The target was a bacterial D-alanyl-D-alanine dipeptidase.

Target sequence: MRIKWFLIFTFNGLAFAQFLPEDTVLVDIQKINPRIKVEIRYATTNNFTGRKLYNVEKCFLRKFVAMKLDSVQRDLEKFGLGLKVWDCYRPLSVQKILWSIVPDERYVANPAKGSRHNRGCAVDLTLVDSLGNELPMPTGYDDFTEKAHRDYYNLPDTLIKNRTILENVMKKYGFIPLPTEWWHFDCEGWEKFSILDIPLEEIK

Starting nanobody, numbered sequentially: EVQLVESGGGLVQPGRSLTLSCAASGFTVSEYFMGWYRQAPGKQRELVAAITDTLKMYADSVKGRFTISRDNAKNSIYLQMNSLRPEDTALYYCAAFDSYLGKNYWGQGTQVTVSS

A model of the two together, with the target as the first chain:
């Protein structure tokens, strides 16, 4: 049984906004917006680890985050574009596996501090056209070279334009770009959500 | 055509060393995530070491014992394996991760067997 209650405070000229309890639950992004494409690379062997790290191919996010991503998708659709997600919520145990291989905080968060992915508050994603085909980008996913950095400009203008479109629309709805990974965004307010280690197959 | 050719595997006693080599053709190794992977019988294939233009990476199980390197002139990567243990016994693969296509290109593998 979920307990539903709503708290909004104003306190001595300060305004508090508190998350509703249901905003903190992990939800399947495609139940929020089925037009968002998913291709969960860690649910396959086609990733830099060569291992299948998830048992289900789903994008789970805190409902608070999922609702913002829904707004990004709707805005993009006005221009014939959409989103494809590559990773979302990542259990802490999987974070430990990634760190054991890539102990470099530019690309993998130290599991002692945790990743915003482990909080259900980060997404790895790209743009697609109206047919669902990925737009050209500076690199593919999990490219640990300098070409993946947002400050890398030795690229055709089209790739810089597409990276910029994604960055701007995500920032418009409260997502924070990671400087070293053009595909990665944290949701503002991530600090208020706990680190989780729930296996994806146990999420309802 | 992309090709990866591993060599240097063999049978070796515990505590000894081997050097694996991987010669690449059809692409430039310094522009890719290049990795050494291994697969023991009944287990999933796992990344052992990797190299990019900016970093080197190692699985915890091999850190301090294995060293990955790259020779750009030979378009090759290497895995120096020191202090080998029986649990290092596996088929070792060289791979290039093509992030644009989202796919791995694999070599045929070279067997490393560590036994007394």
């Amino acid at each position: 049984m979920r307990i539903k209650w709503f708290l909004i405070f104003t306190f001595n000229g300060l305004a508090f906004a508190q998350f509703l309890p249901e905003d903190t639950v992990l939800v399947d992004i495609q139940k929020i917006n089925p037009r968002i494409k998913v291709e969960i690379r860690y649910a396959t062997t086609n990733n830099f680890t060569g291992r299948k790290l998830y048992n289900v191919e789903k994008c789970f996010l805190r409902k608070f985050v999922a609702m913002k991503l829904d707004s990004v998708q709707r805005d993009l659709e006005k221009f014939g574009l959409g989103l494809k997600v590559w990773d979302c919520y990542r259990p802490l145990s999987v974070q430990k596996i990634l760190w054991s291989i890539v102990p470099d905080e530019r690309y993998v968060a130290n599991p002692a501090k945790g990743s915003r992915h482990n909080r259900g508050c980060a997404v790895d994603l790209t743009l697609v056209d109206s047919l669902g085909n990925e737009l050209p980008m500076p690199t593919g996913y999990d490219d640990f070279t300098e070409k993946a950095h947002r400050d890398y400009y030795n690229l055709p203008d089209t790739l810089i334009k597409n990276r910029t479109i994604l960055e701007n629309v995500m920032k418009k709805y409260g997502f924070i770009p990671l400087p070293t990974e053009w595909w990665h965004f944290d949701c503002e307010g991530w600090e208020k959500f706990s680190i989780l280690d729930i296996p994806l197959e146990e999420i309802k | 055509e992309v090709q990866l050719v591993e060599s240097g595997g063999g049978l070796v006693q515990p505590g000894r060393s081997l050097t694996l080599s991987c010669a690449a053709s059809g692409f430039t190794v310094s522009e890719y995530f290049m990795g050494w992977y291994r697969q023991a019988p009944g287990k999933q294939r796992e990344l052992v070491a990797a190299i990019t233009d900016t970093l080197k990476m190692y699985a915890d199980s091999v850190k301090g014992r294995f060293t990955i390197s790259r020779d750009n002139a030979k378009n090759s990567i290497y895995l120096q394996m020191n202090s080998l243990r029986p649990e290092d016994t596996a088929l070792y693969y060289c791979a290039a991760f093509d992030s644009y296509l989202g796919k791995n290109y694999w070599g045929q593998g070279t067997q490393v067997t560590v036994s007394s």

All structures and changes in binding were predicted rather than measured.

The first step combined M57L and Y58M in CDR2 with S99H in CDR3, giving, by the model's reckoning, a far weaker binder than the starting design. M57 had rested against target I101 and V102, while S99 had hydrogen-bonded to target D143 and the G140 backbone. Histidine may have been too bulky there, but the variant could not be placed reliably, and no swap could be blamed individually.

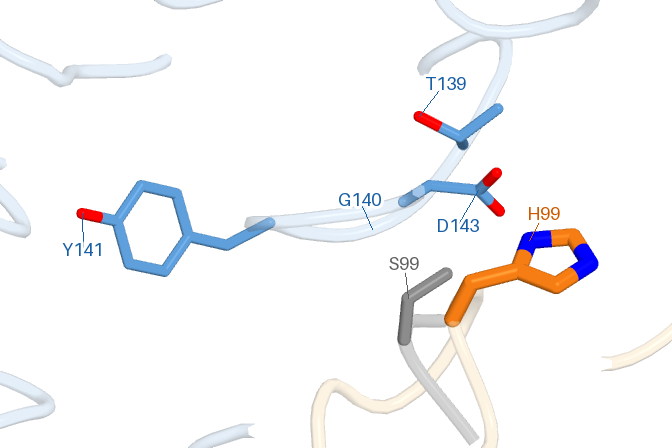
S99H near target G140 and D143, with the old side chain gray, the new one orange and target residues blue. Only one of the repeated predictions is pictured each time, with dashes for its possible hydrogen bonds; the discussion ignores those that don't recur across predictions.

With G102D in CDR3, the complex was predicted to be looser than with the starting design, still the current lead. G102 had only grazed target R41 and N46. The variant's position was uncertain, so contacts offered no explanation, although the loop may have needed glycine's flexibility.

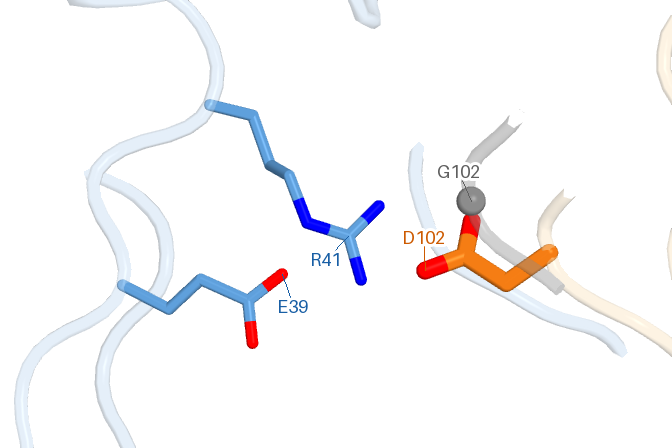
G102D laid onto the earlier pose, beside target E39 and R41.

The D53E variant's predicted affinity rose, making it the current lead. This CDR2 residue gave up its packing against target T145 and stayed near the like-charged E146, but binder T54 gained a hydrogen bond to E146. The longer side chain may have let the loop settle more favorably.

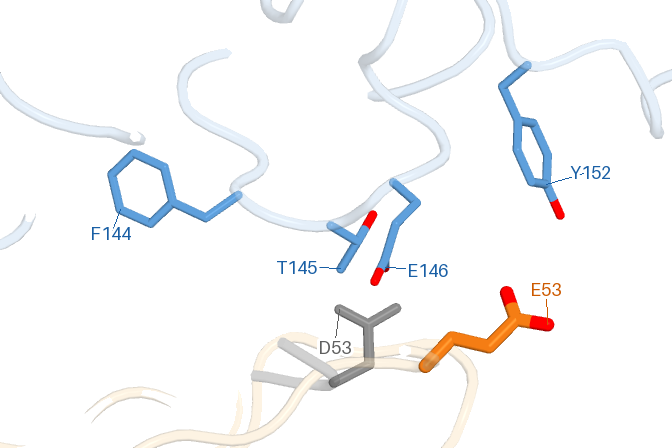
D53E with target F144, T145 and E146.

By the model's reckoning, M57H gave a weaker binder than the current lead. Methionine had lain against target V102, D104 and Y107, whereas histidine turned to target I101 and hydrogen-bonded to the S100 and I101 backbones. These polar contacts apparently did not repay the lost packing.

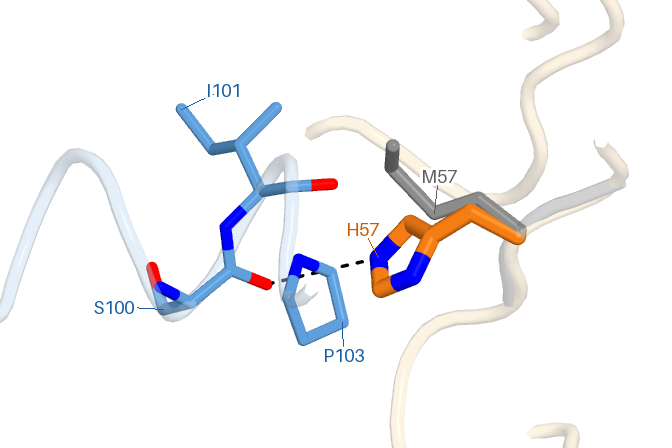
M57H near target S100, I101 and P103, with the old binder laid onto the new pose.

The complex bearing Y100N in CDR3 was computed to be looser. Tyrosine had covered target T139 and G140 and hydrogen-bonded to the backbone from M137 to T139. Asparagine, probably too short to span this stretch, bonded only to the G140 backbone, and binder T54 lost its hold on target E146.

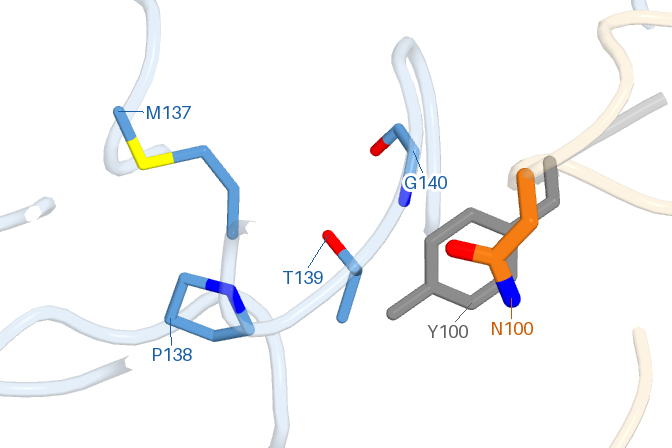
Y100N alongside target M137 to G140.

Predicted affinity sank far below that of the current lead with N104R in CDR3. Asparagine had hydrogen-bonded to the backbone of target F48. The long, charged arginine may not have fitted there, though no dependable pose emerged to show it.

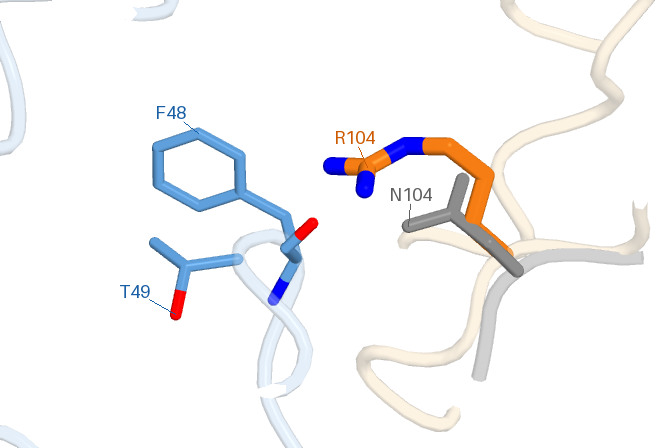
N104R laid onto the earlier pose, near target F48 and T49.

N104S, at the same position, was reckoned by the model a far weaker binder. Serine merely brushed target N46 and N47, and the bond to F48 disappeared, as did those from binder T54 and S99 to target E146 and G140, respectively. With both a longer and a shorter residue disfavored, asparagine seemed well sized to reach the target backbone.

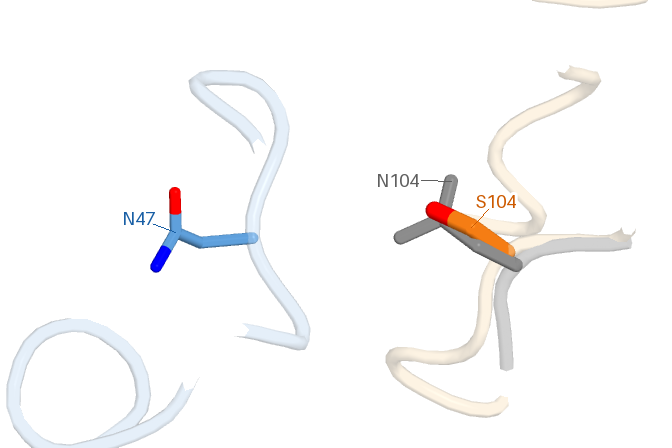
N104S near target N47, with the old binder laid onto the new pose.

L55R in CDR2 produced a complex predicted to be tighter, and this variant became the current lead. Leucine had made only glancing contact with target R106, Y107 and E146. Arginine brought its positive charge close to R106, normally an unfavorable pairing, so the contacts at this step did not explain the gain.

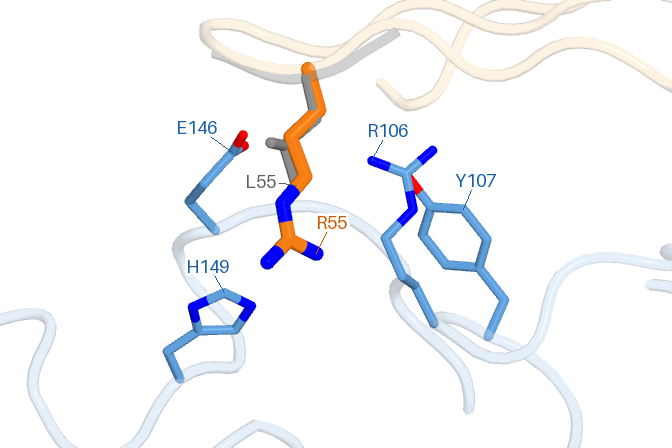
L55R with target R106, Y107 and E146.

The M57F variant's computed affinity fell far below that of the current lead. Phenylalanine met target V102 in place of D104 and Y107, and the binder shifted. Contacts formed with target N47, F48 and I101, but CDR2 lost hydrogen bonds to target E146 and R106. The rigid ring may have displaced a loop that flexible methionine had left undisturbed.

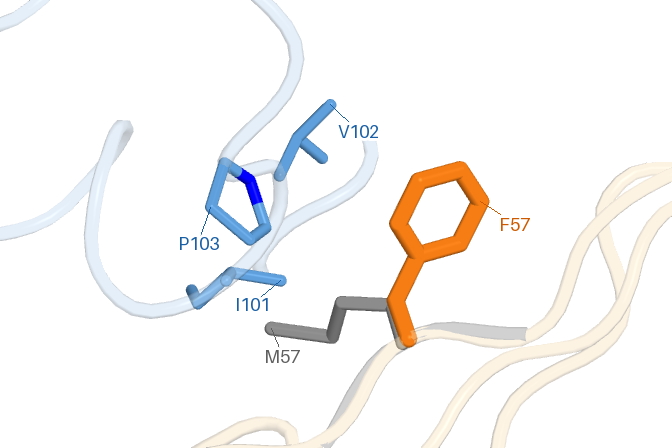
M57F near target I101, V102 and P103, with the old binder laid onto the new pose.

The model rated the CDR3 variant K103R a far weaker binder. Lysine and arginine both scarcely reached target N46, although binder K56 lost its backbone hydrogen bond to target R106. The local contacts did not account for so large an effect.

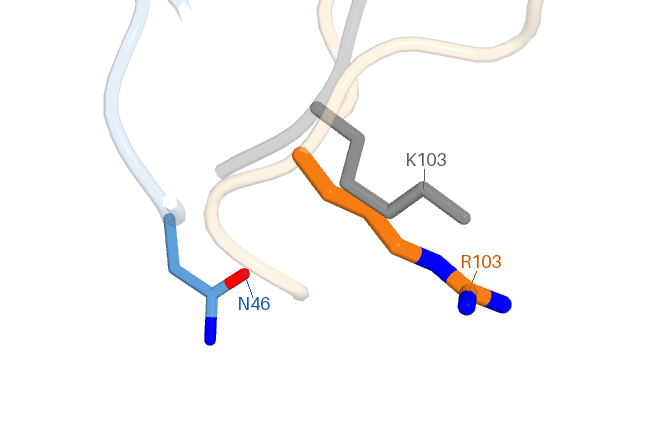
K103R beside target N46.

With T52V and K56T in CDR2 and F97W in CDR3, the modelled complex was tighter, and all three swaps entered the current lead. Position 52 traded contact with target T145 and a hydrogen bond to E146 for nonpolar packing against Y107 and F144, while position 56 kept its backbone bond to target R106. Tryptophan retained contact with target N47 and F48, reached N46 and hydrogen-bonded to the D142 backbone, which a phenylalanine side chain cannot do. The binder also shifted, bringing its F33 and Y37 onto target F48 while giving up some contacts, including the bond from T54 to target E146. No swap could be credited alone.

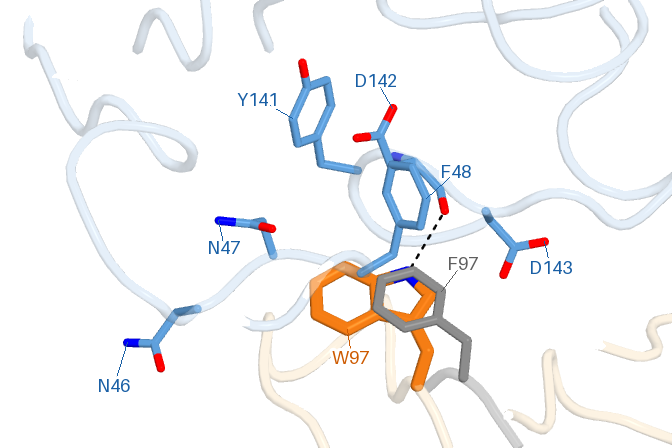
F97W with target N46, N47, F48 and D142.

Expected affinity dropped with R55V. In the current lead, arginine hydrogen-bonded to target Y107 and the F144 backbone, whereas valine kept only the packing against R106 and Y107. Arginine's reach and hydrogen bonding, which leucine had also lacked, seemed to outweigh repulsion from R106.

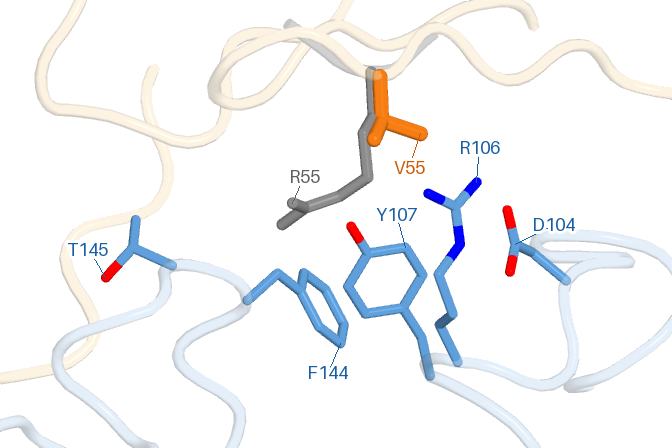
R55V with target R106, Y107 and F144.

By the model's reckoning, V52I weakened binding. Valine had sat against target Y107 and F144, but isoleucine met F144 and T145, and binder R55 lost its bond to the F144 backbone. Even one extra carbon appeared to crowd this site.

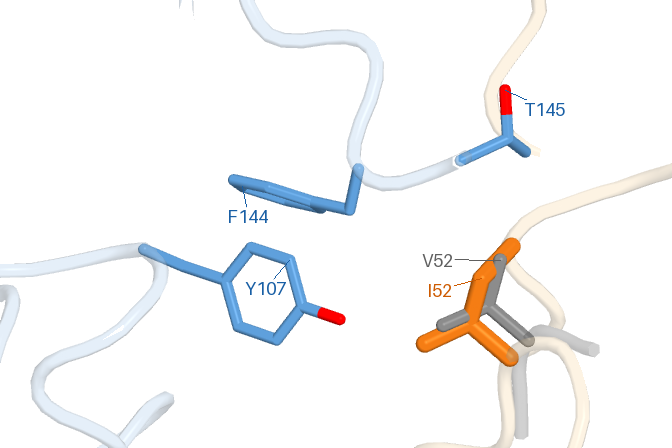
V52I among target Y107, F144 and T145.

The complex bearing E53Y, M57I and Y58V was predicted to be far looser. Tyrosine at 53 removed the charge repulsion with target E146 but also glutamate's bond to that residue's backbone. I57 kept target V102 but lost Y107, while position 58 stayed peripheral. Binder F33, Y37 and R55 also lost contacts, so the cost may have been shared.

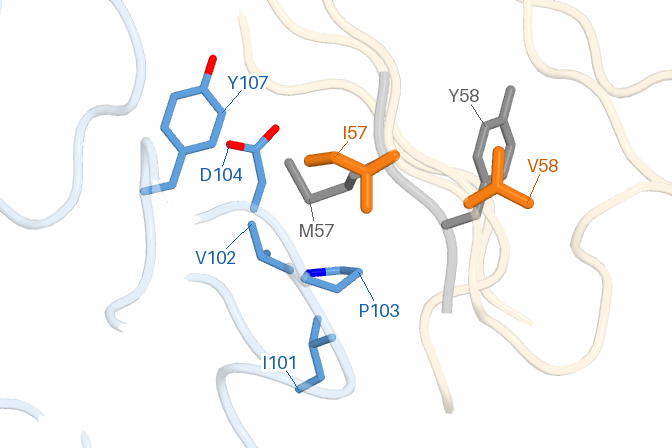
M57I and Y58V near target V102, P103 and Y107.

With L101R in CDR3, predicted affinity rose above that of the current lead, and the swap was kept. Neither residue touched the target consistently, leaving the gain unexplained by contacts.

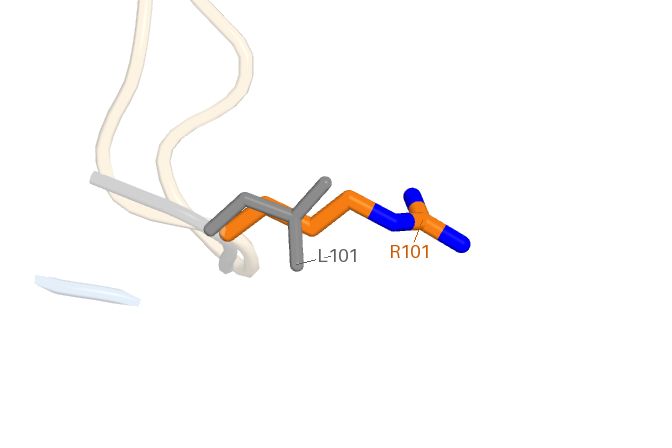
L101R, with no target residue close enough to be drawn.

V52M, E53T and M57V together made a far weaker binder in the model. M52 left target Y107 and F144 for V102, T53 lost the bond to the target E146 backbone, and V57 met target P103 instead of V102 and Y107. The binder shifted, and its F33 and Y37 came away from target F48. The combination seemed to unseat CDR2, though individual effects could not be separated.

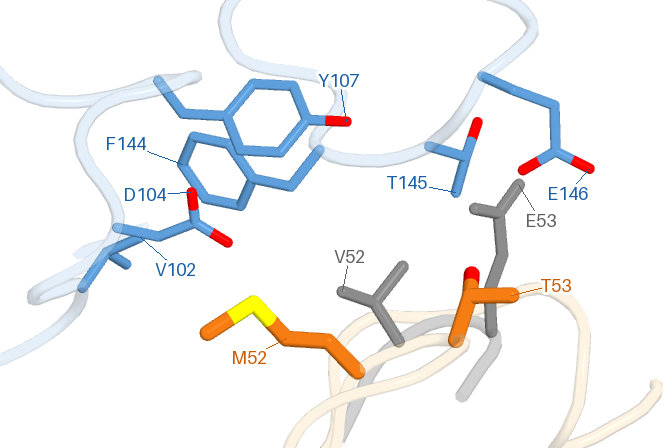
V52M and E53T with target V102, Y107, F144 and E146.

The best design overall carried T52V, D53E, L55R, K56T, F97W and L101R. It was predicted to bind far more strongly than the starting design, with a confidently modelled interface.

Final sequence: EVQLVESGGGLVQPGRSLTLSCAASGFTVSEYFMGWYRQAPGKQRELVAAIVETRTMYADSVKGRFTISRDNAKNSIYLQMNSLRPEDTALYYCAAWDSYRGKNYWGQGTQVTVSS

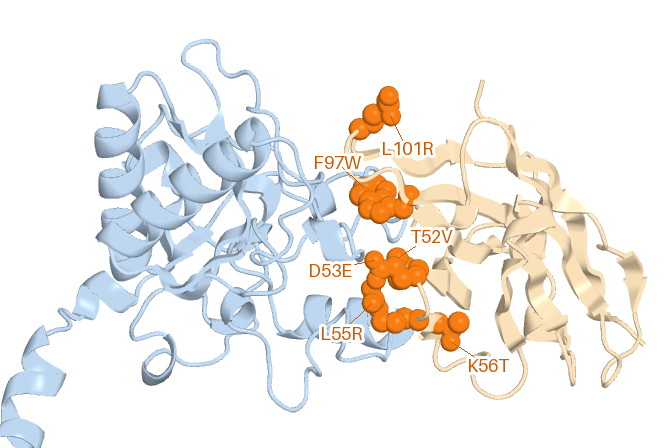
The final complex, with the target pale blue, the binder pale orange and side chains that differ from the start as orange spheres.

In CDR2, the predictions favored a compact nonpolar residue at 52 against target Y107 and F144, glutamate at 53 reaching the target E146 backbone, arginine at 55 bonding to target Y107 and the F144 backbone, and flexible, unbranched methionine at 57 across target V102 and Y107. In CDR3, they favored a large aromatic at 97 over target N46 to F48, tyrosine at 100 against target T139, asparagine at 104 for backbone hydrogen bonding and, for unclear reasons, arginine at 101. Binder F33, Y37 and L47 around target F48, and the small polar S99 at target G140 and D143, also carried the interface, although neither these nor position 97 were tested singly.

The predictions argued against rings or branching at 57, anything larger than valine at 52, resizing 104, aspartate at 102 and arginine at 103. Nearby like charges at 53 and 55 were tolerated, and the swaps that removed them also sacrificed hydrogen bonds.